Client: The target is thiosulfate sulfurtransferase/rhodanese-like domain-containing protein 1, isoform X1, from Galeopterus variegatus: MAAVPPVPLPLKALVPPPSAPTVSLPELRSLLASGRARLFDVRSREEAAAGTIPGALNIPVSELESALQMEPAAFKALYSAEKPEPEDENLVFFCQMGKRGFQATQLAQGLGYTGARNYTGAYREWFEKEG

The starting antibody Fv is: VH: QVQLQQSDAELVKPGASVKISCKASGYTFTRYLMHWVKQKPEQGLEWIGYIRPSYGKAKYNEKFKGKATLTADKSSSTAYMQLNSLTSEDSAVYFCKMQRVEYWGQGTTLTVSS VL: DIVMTQSQKFMSTSLGNRVSVTCKASQNVFDNFAWFQQKPGQSPKTLIYSISYRASGVPDRFTGSGSGTDFTLTINNVQSEDLAEYFCQQHRGARLTFGGGTKLEIK

The predicted pose of the binder on its target:
Amino acid sequence: MAAVPPVPLPLKALVPPPSAPTVSLPELRSLLASGRARLFDVRSREEAAAGTIPGALNIPVSELESALQMEPAAFKALYSAEKPEPEDENLVFFCQMGKRGFQATQLAQGLGYTGARNYTGAYREWFEKEG
Amino acid sequence: QVQLQQSDAELVKPGASVKISCKASGYTFTRYLMHWVKQKPEQGLEWIGYIRPSYGKAKYNEKFKGKATLTADKSSSTAYMQLNSLTSEDSAVYFCKMQRVEYWGQGTTLTVSS
Amino acid sequence: DIVMTQSQKFMSTSLGNRVSVTCKASQNVFDNFAWFQQKPGQSPKTLIYSISYRASGVPDRFTGSGSGTDFTLTINNVQSEDLAEYFCQQHRGARLTFGGGTKLEIK
């Protein structure tokens, strides 16, 4: 099939753009303390190597679509972690300043991960307040 | 442009099996979950399950485990639902539905009649 | 399972009026929420997604509002083609549950 698949939700969405579910720092701390969240650092590998939120899995946003569509065994081989499932709650994406985290959250939602949430404070807030 | 074209209505006897197809076009078939939904006349909608077409993993509403089997063929962009051991309770309209909420198949009417 | 409740099974109104259909979720569904219209003999048609965003081709007299557990579909300036059943859906956790539906009659 040669046609570019339509995105059923708007690339040219209503103004303002559709929101993505978020999580605040206090809620994120609570979820992490109870083991109820999985963190995904969608910054570049170089950014994540310089420091990340403890326990975060680094998947650069450029790879995320492919990562979430690959077989679970391939995901585990590439990222050394279990692939998230569509049923999973509190799949938290973050980046440096918030933009890539928003993009990652919408991408994951569009792939069926309805538990995807954006940590809007991002690594900058975490580092300032936690780190 | 997005289209989910389902196979034709079926009239079958109790005890038989049926396989309903849902051919997708106008989008990347492997990107989205494909859901299946049952609607009985004058009753609510029931979720049967979904399949992830990129690698064929399915999840089921517990009520339909053993009744329904979901598969997908990436090369033809077609999702399938097989219903086994049919009874009159299985008479319904069955929809495929892309994960994104805007897109429904036209429905396939199944009539199980002795 | 998250139970979706539409307390009004039937509603009757006149052309040009405003009507509101409600839906309550037993748990927070965030924005994993949509409204559908189903006309007799047809498949469902999506009206509203993510609580308040109209699907392509849906007239702006249809609006969605609410949050978390309480949702409302408002139809302004009701038209004869709005004779249909309206139901809500949640899709949190990739599991779908549906409201029981509200049938709108036009006098």

How does it sit?

Consultant: Every structure and outcome here is a prediction, untested by experiment. Antibody residues carry HC (heavy chain) or LC (light chain), numbered sequentially along each; the rest are the target's. HC Y55 lies against Q69 through P72, HC K57 and HC K59 pair with the acidic E85/E87 patch, HC R31 pairs with E65, and the LC CDR3 backbone hydrogen-bonds to T114.

Client: HC R100, in CDR3, grazes G110. Say whether HC R100->D raises predicted binding.

Consultant: It does, and this design becomes the current lead. The aspartate only brushes T114, so contacts don't explain the gain.

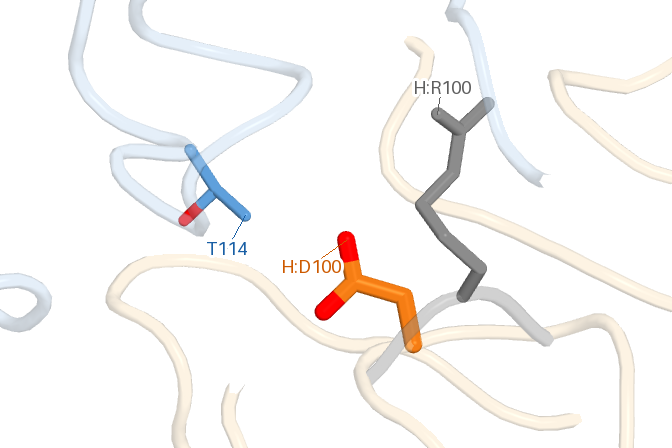
HC R100->D near T114, with the old side chain gray, the new orange and target residues blue. Throughout, dashed lines are the polar contacts of just the one model drawn; some don't hold up in repeat predictions, and the text doesn't count them.

Client: HC R52, in CDR2, hydrogen-bonds to the L111 backbone. Is HC R52->T a poorer binder than the current lead?

Consultant: Yes, a far poorer one, as modelled. Threonine rests against L111 and the pose shifts, probably because it is too short to make that bond.

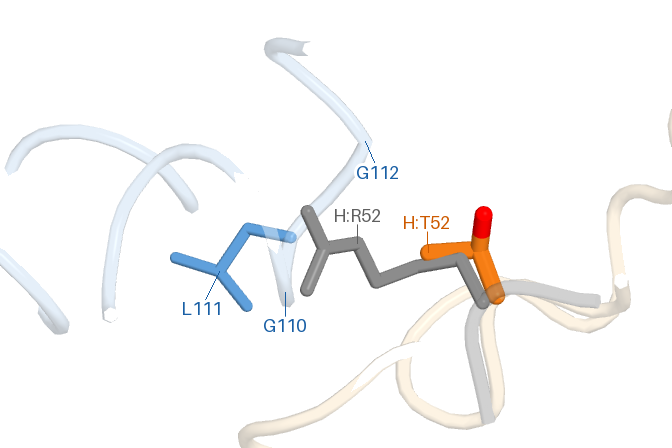
HC R52->T beside G110, L111 and G112.

Client: LC D31, in CDR1, skims S19 and P21; LC R92, in CDR3, salt-bridges E89. Is binding lost with LC D31->N plus LC R92->K?

Consultant: No, predicted binding is preserved, and the lead stands. Asparagine meets P21, while lysine just grazes E89 and T114. Elsewhere, LC Y49 gains contact with L14 and HC S54 loses its bond to Q69. Gains and losses may cancel.

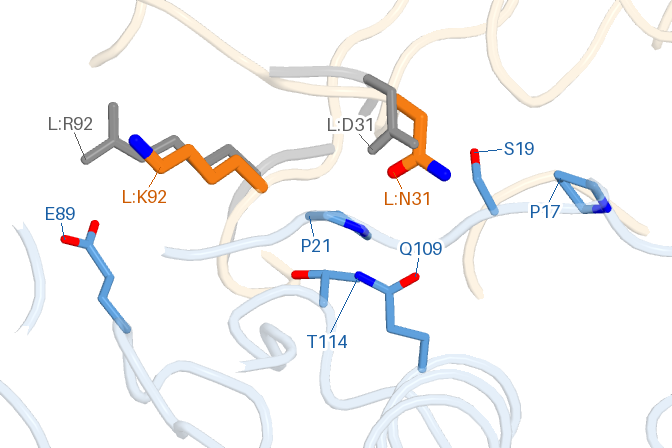
LC D31->N and LC R92->K with S19, P21, E89 and T114.

Client: HC Y27, in CDR1, touches L11. HC Y55, in CDR2, covers M70, E71 and P72 and hydrogen-bonds to K83. Tag HC Y27->F plus HC Y55->V: better, worse or tie.

Consultant: Worse, by a wide predicted margin. No reliable pose emerges. Losing the ring at HC 55 is a plausible cause, though this design can't separate the changes.

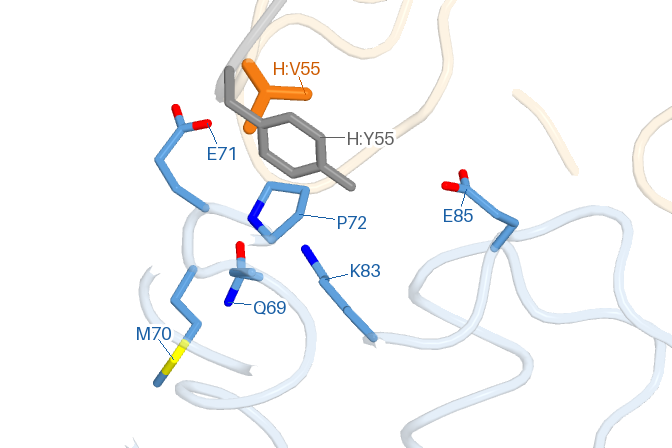
HC Y55->V with M70, E71, P72 and K83.

Client: HC L33, in CDR1, sits against P86 and G112. With HC L33->V, is binding tightened or loosened?

Consultant: Loosened, by the look of the prediction. Valine keeps P86 but misses G112, and HC R52 trades its L111 bond for contact with P86. Leucine's extra length seems to bridge the two target loops.

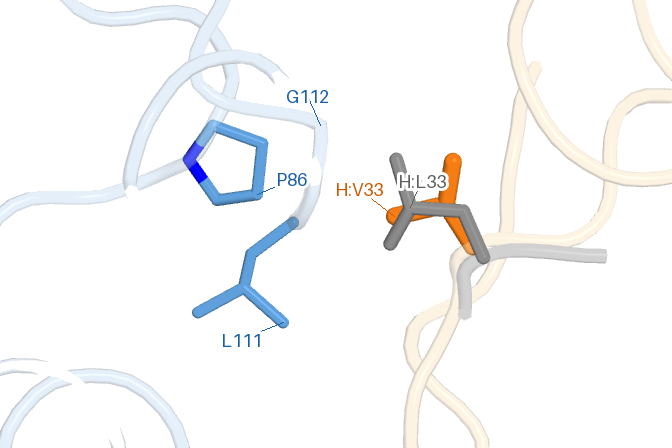
HC L33->V beside P86, L111 and G112.

Client: Take that leucine again, and the tyrosine lying over M70 through P72. Up, down or flat: how does HC L33->F plus HC Y55->E affect binding?

Consultant: Down, sharply, in the prediction, with no dependable pose. Phenylalanine might crowd P86, or glutamate might be repelled by E71 and E85; neither effect is isolated.

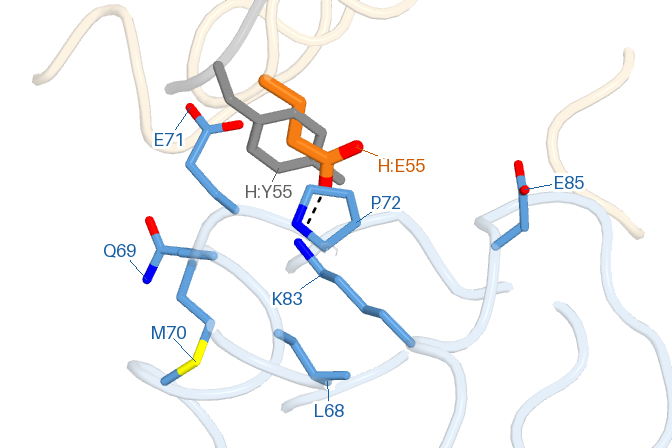
HC Y55->E with M70, E71, P72, K83 and E85.

Client: HC Y50, in CDR2, leans on P86 and hydrogen-bonds to E87, while HC Y55 reaches K83. Say whether HC Y50->D plus HC Y55->V raises binding.

Consultant: It doesn't; it lowers predicted binding greatly. The pose is uncertain. Two rings disappear and an acid is placed near E87, any of which could hurt.

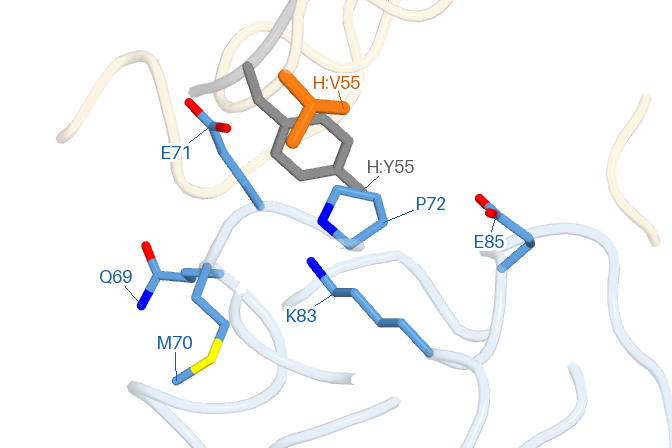
HC Y55->V with Q69 through P72, K83 and E85.

Client: HC R52 bonds to the L111 backbone, and LC R92 pairs with E89. Is HC R52->V plus LC R92->D a poorer binder than the current lead?

Consultant: Yes, it is predicted to be much poorer. In an altered pose, valine contacts L111 and G112, and aspartate salt-bridges R117. This echoes the threonine design, suggesting that losing HC R52 contributes.

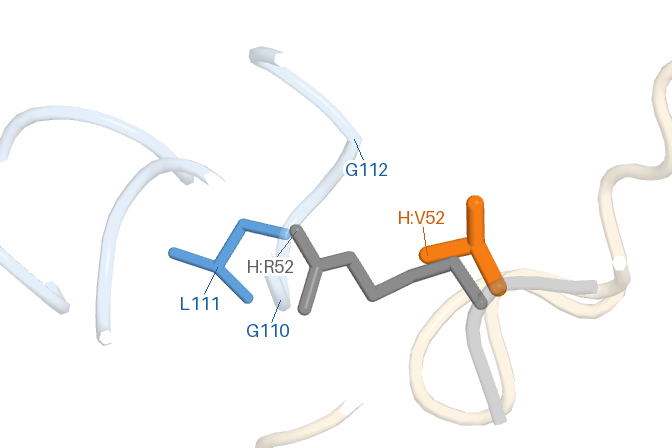
HC R52->V beside G110, L111 and G112.

Client: Is binding lost with HC Y55->L alone, replacing the tyrosine that meets M70, E71, P72 and K83?

Consultant: Yes, computed binding declines steeply, and no trustworthy pose remains. Hydrophobic bulk apparently can't replace a flat ring with a hydrogen-bonding tip.

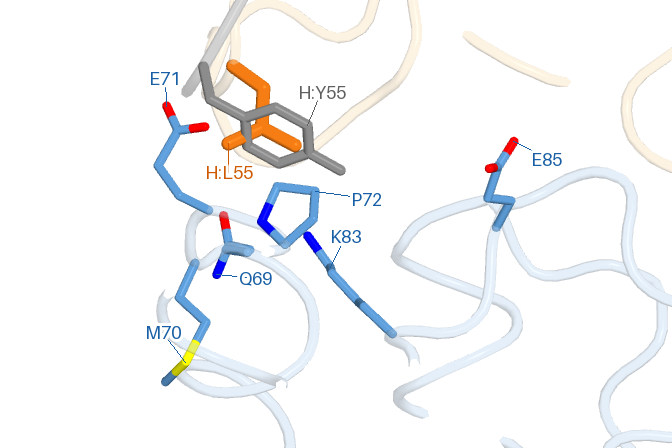
HC Y55->L with M70, E71, P72 and K83.

Client: HC G26, in CDR1, has no consistent target contact. Tag HC G26->S: better, worse or tie.

Consultant: A predicted tie, so the lead keeps glycine. Serine doesn't engage the target either, which is probably why.

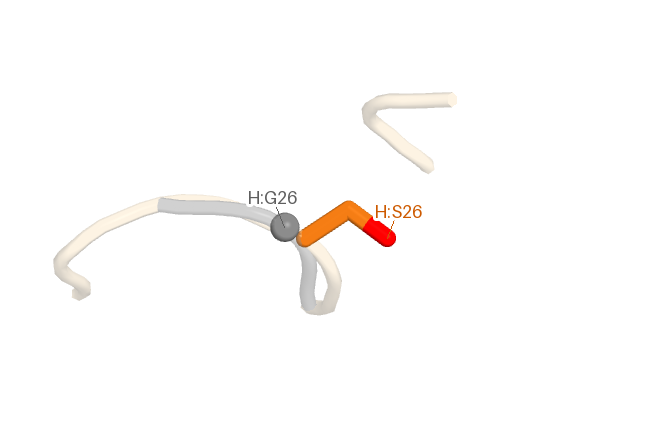
HC G26->S, with no target residue close enough to draw.

Client: HC Y32, in CDR1, lightly touches L11, L14 and G110. Does HC Y32->Q tighten or loosen binding?

Consultant: It loosens it considerably, going by the prediction. Glutamine hydrogen-bonds to the G110 backbone while HC Q99 loses its own bond there, and HC Y50 gains packing against E87. The new bond may merely displace an existing one, at the cost of a ring.

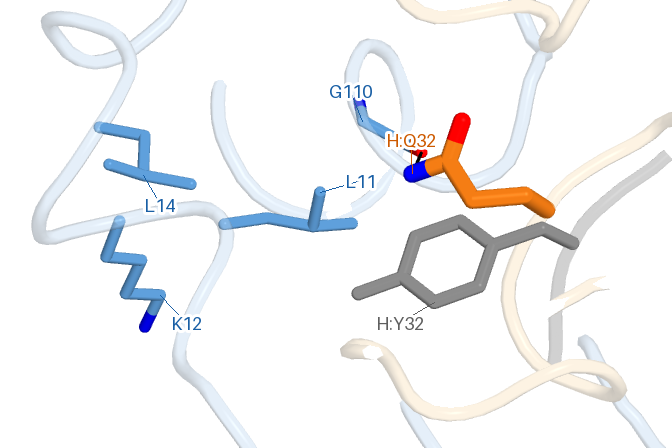
HC Y32->Q with L11, K12, L14 and G110.

Client: HC Q99, in CDR3, makes that G110 bond in the current lead. Up, down or flat for HC Q99->L?

Consultant: Down, as computed. Leucine only grazes T114, although HC R31 picks up Q69. A leucine side chain can't hydrogen-bond, which likely explains the drop.

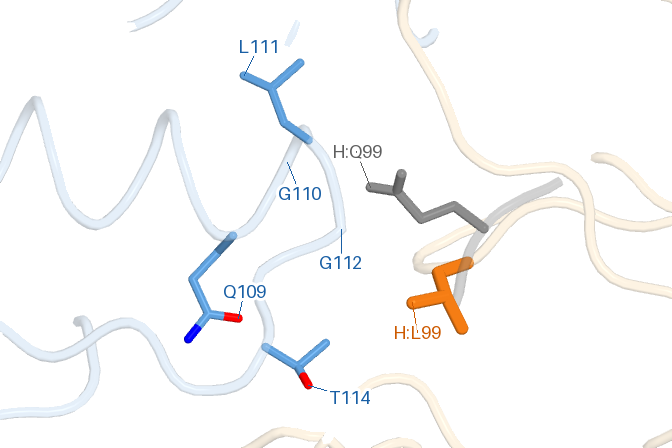
HC Q99->L near G110, G112 and T114.

Client: LC Y53, in CDR2, rests on P18, and LC R92 salt-bridges E89. Say whether LC Y53->N plus LC R92->N raises binding.

Consultant: It does in the prediction, and both join the current lead. LC N53 has no lasting contact, and LC N92 merely brushes E89 and T114. These contacts don't explain the gain, and neither change can take sole credit.

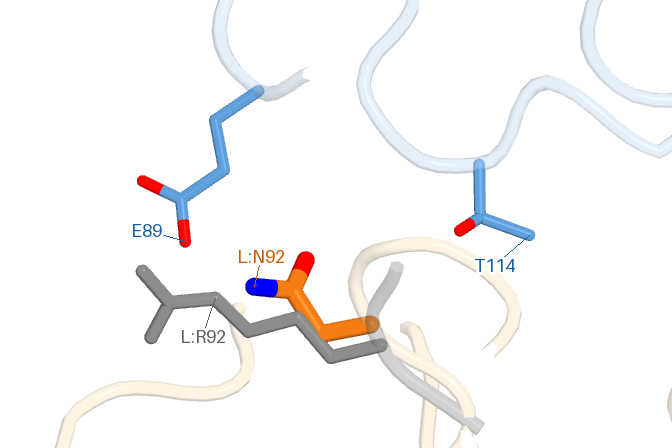
LC R92->N beside E89 and T114.

Client: HC Q99 now touches G112 as well as bonding to G110. Is HC Q99->K a poorer binder than the current lead?

Consultant: Yes, a poorer predicted binder. Lysine lies against T114 instead, and HC Y103 loses its packing and hydrogen bond with L14. As with leucine, giving up the G110 bond seems costly.

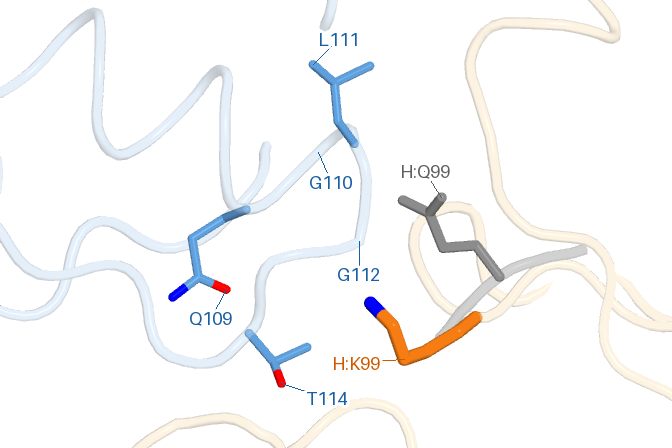
HC Q99->K near G110, G112 and T114.

Client: LC G93, in CDR3, bonds to T114 through its own backbone. Is binding lost with LC G93->A?

Consultant: No, modelled binding is gained, and alanine enters the current lead. It keeps the bond and nestles against E87 and E89. HC D100 settles on T114 and LC F30 on P21 and V23, though LC N32 loses its bond to the T114 backbone. The methyl may fill a small gap and steady the loop.

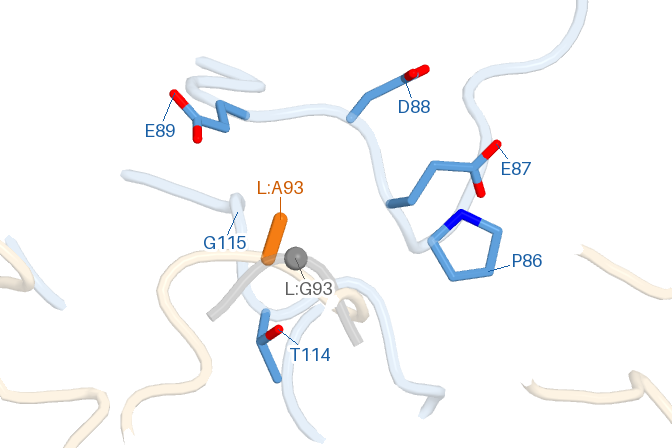
LC G93->A with E87, E89 and T114.

Client: HC Y55 still covers M70 through P72 and bonds to K83. Tag HC Y55->F: better, worse or tie.

Consultant: Worse, with a large predicted loss and no convincing pose. Only the hydroxyl is removed, so its bond to K83 is probably crucial.

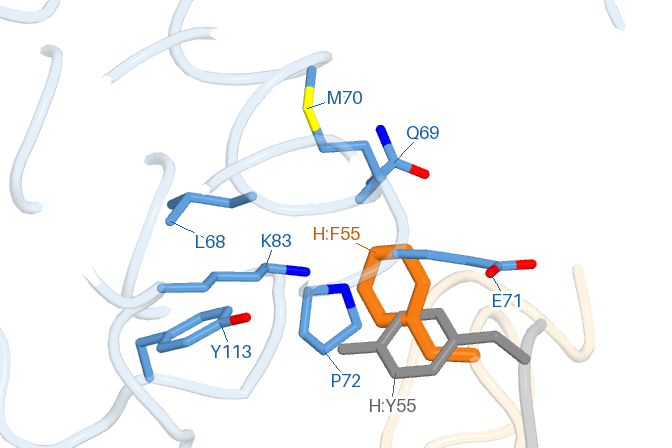
HC Y55->F with M70, E71, P72 and K83.

Client: Which design is best overall?

Consultant: The one carrying HC R100->D, LC Y53->N, LC R92->N and LC G93->A. It is predicted to bind far better than the start, with a confidently modelled interface: VH: QVQLQQSDAELVKPGASVKISCKASGYTFTRYLMHWVKQKPEQGLEWIGYIRPSYGKAKYNEKFKGKATLTADKSSSTAYMQLNSLTSEDSAVYFCKMQDVEYWGQGTTLTVSS VL: DIVMTQSQKFMSTSLGNRVSVTCKASQNVFDNFAWFQQKPGQSPKTLIYSISNRASGVPDRFTGSGSGTDFTLTINNVQSEDLAEYFCQQHNAARLTFGGGTKLEIK

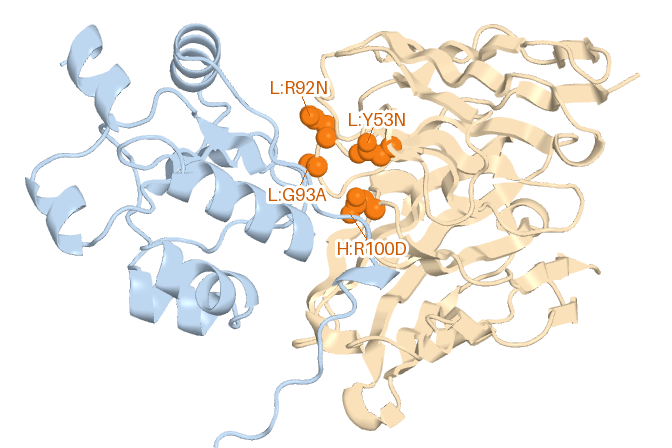
The final complex, target pale blue and binder pale orange, with side chains that differ from the start as orange spheres.

Client: What does this target want from a binder?

Consultant: The predictions favor tyrosine at HC 55, its ring over M70 through P72 and its hydroxyl at K83. Along G110 through G112, they favor arginine at HC 52 and glutamine at HC 99, polar side chains that reach the target's backbone, with leucine at HC 33 spanning to P86 and tyrosine at HC 32. HC R31, HC Y50, HC K57 and HC K59 meet the target's glutamates, though no design tests them individually.

They also favor alanine at LC 93, within a stretch whose backbone holds T114, along with aspartate at HC 100 and the asparagines at LC 53 and LC 92, judged only as a pair. In the final design, LC N92 hydrogen-bonds to G115 and R117, and the E89 salt bridge appears dispensable.

The predictions argue against shortening HC L33 or HC R52, disturbing the bond from HC Q99 to G110, or replacing HC Y55, even with phenylalanine.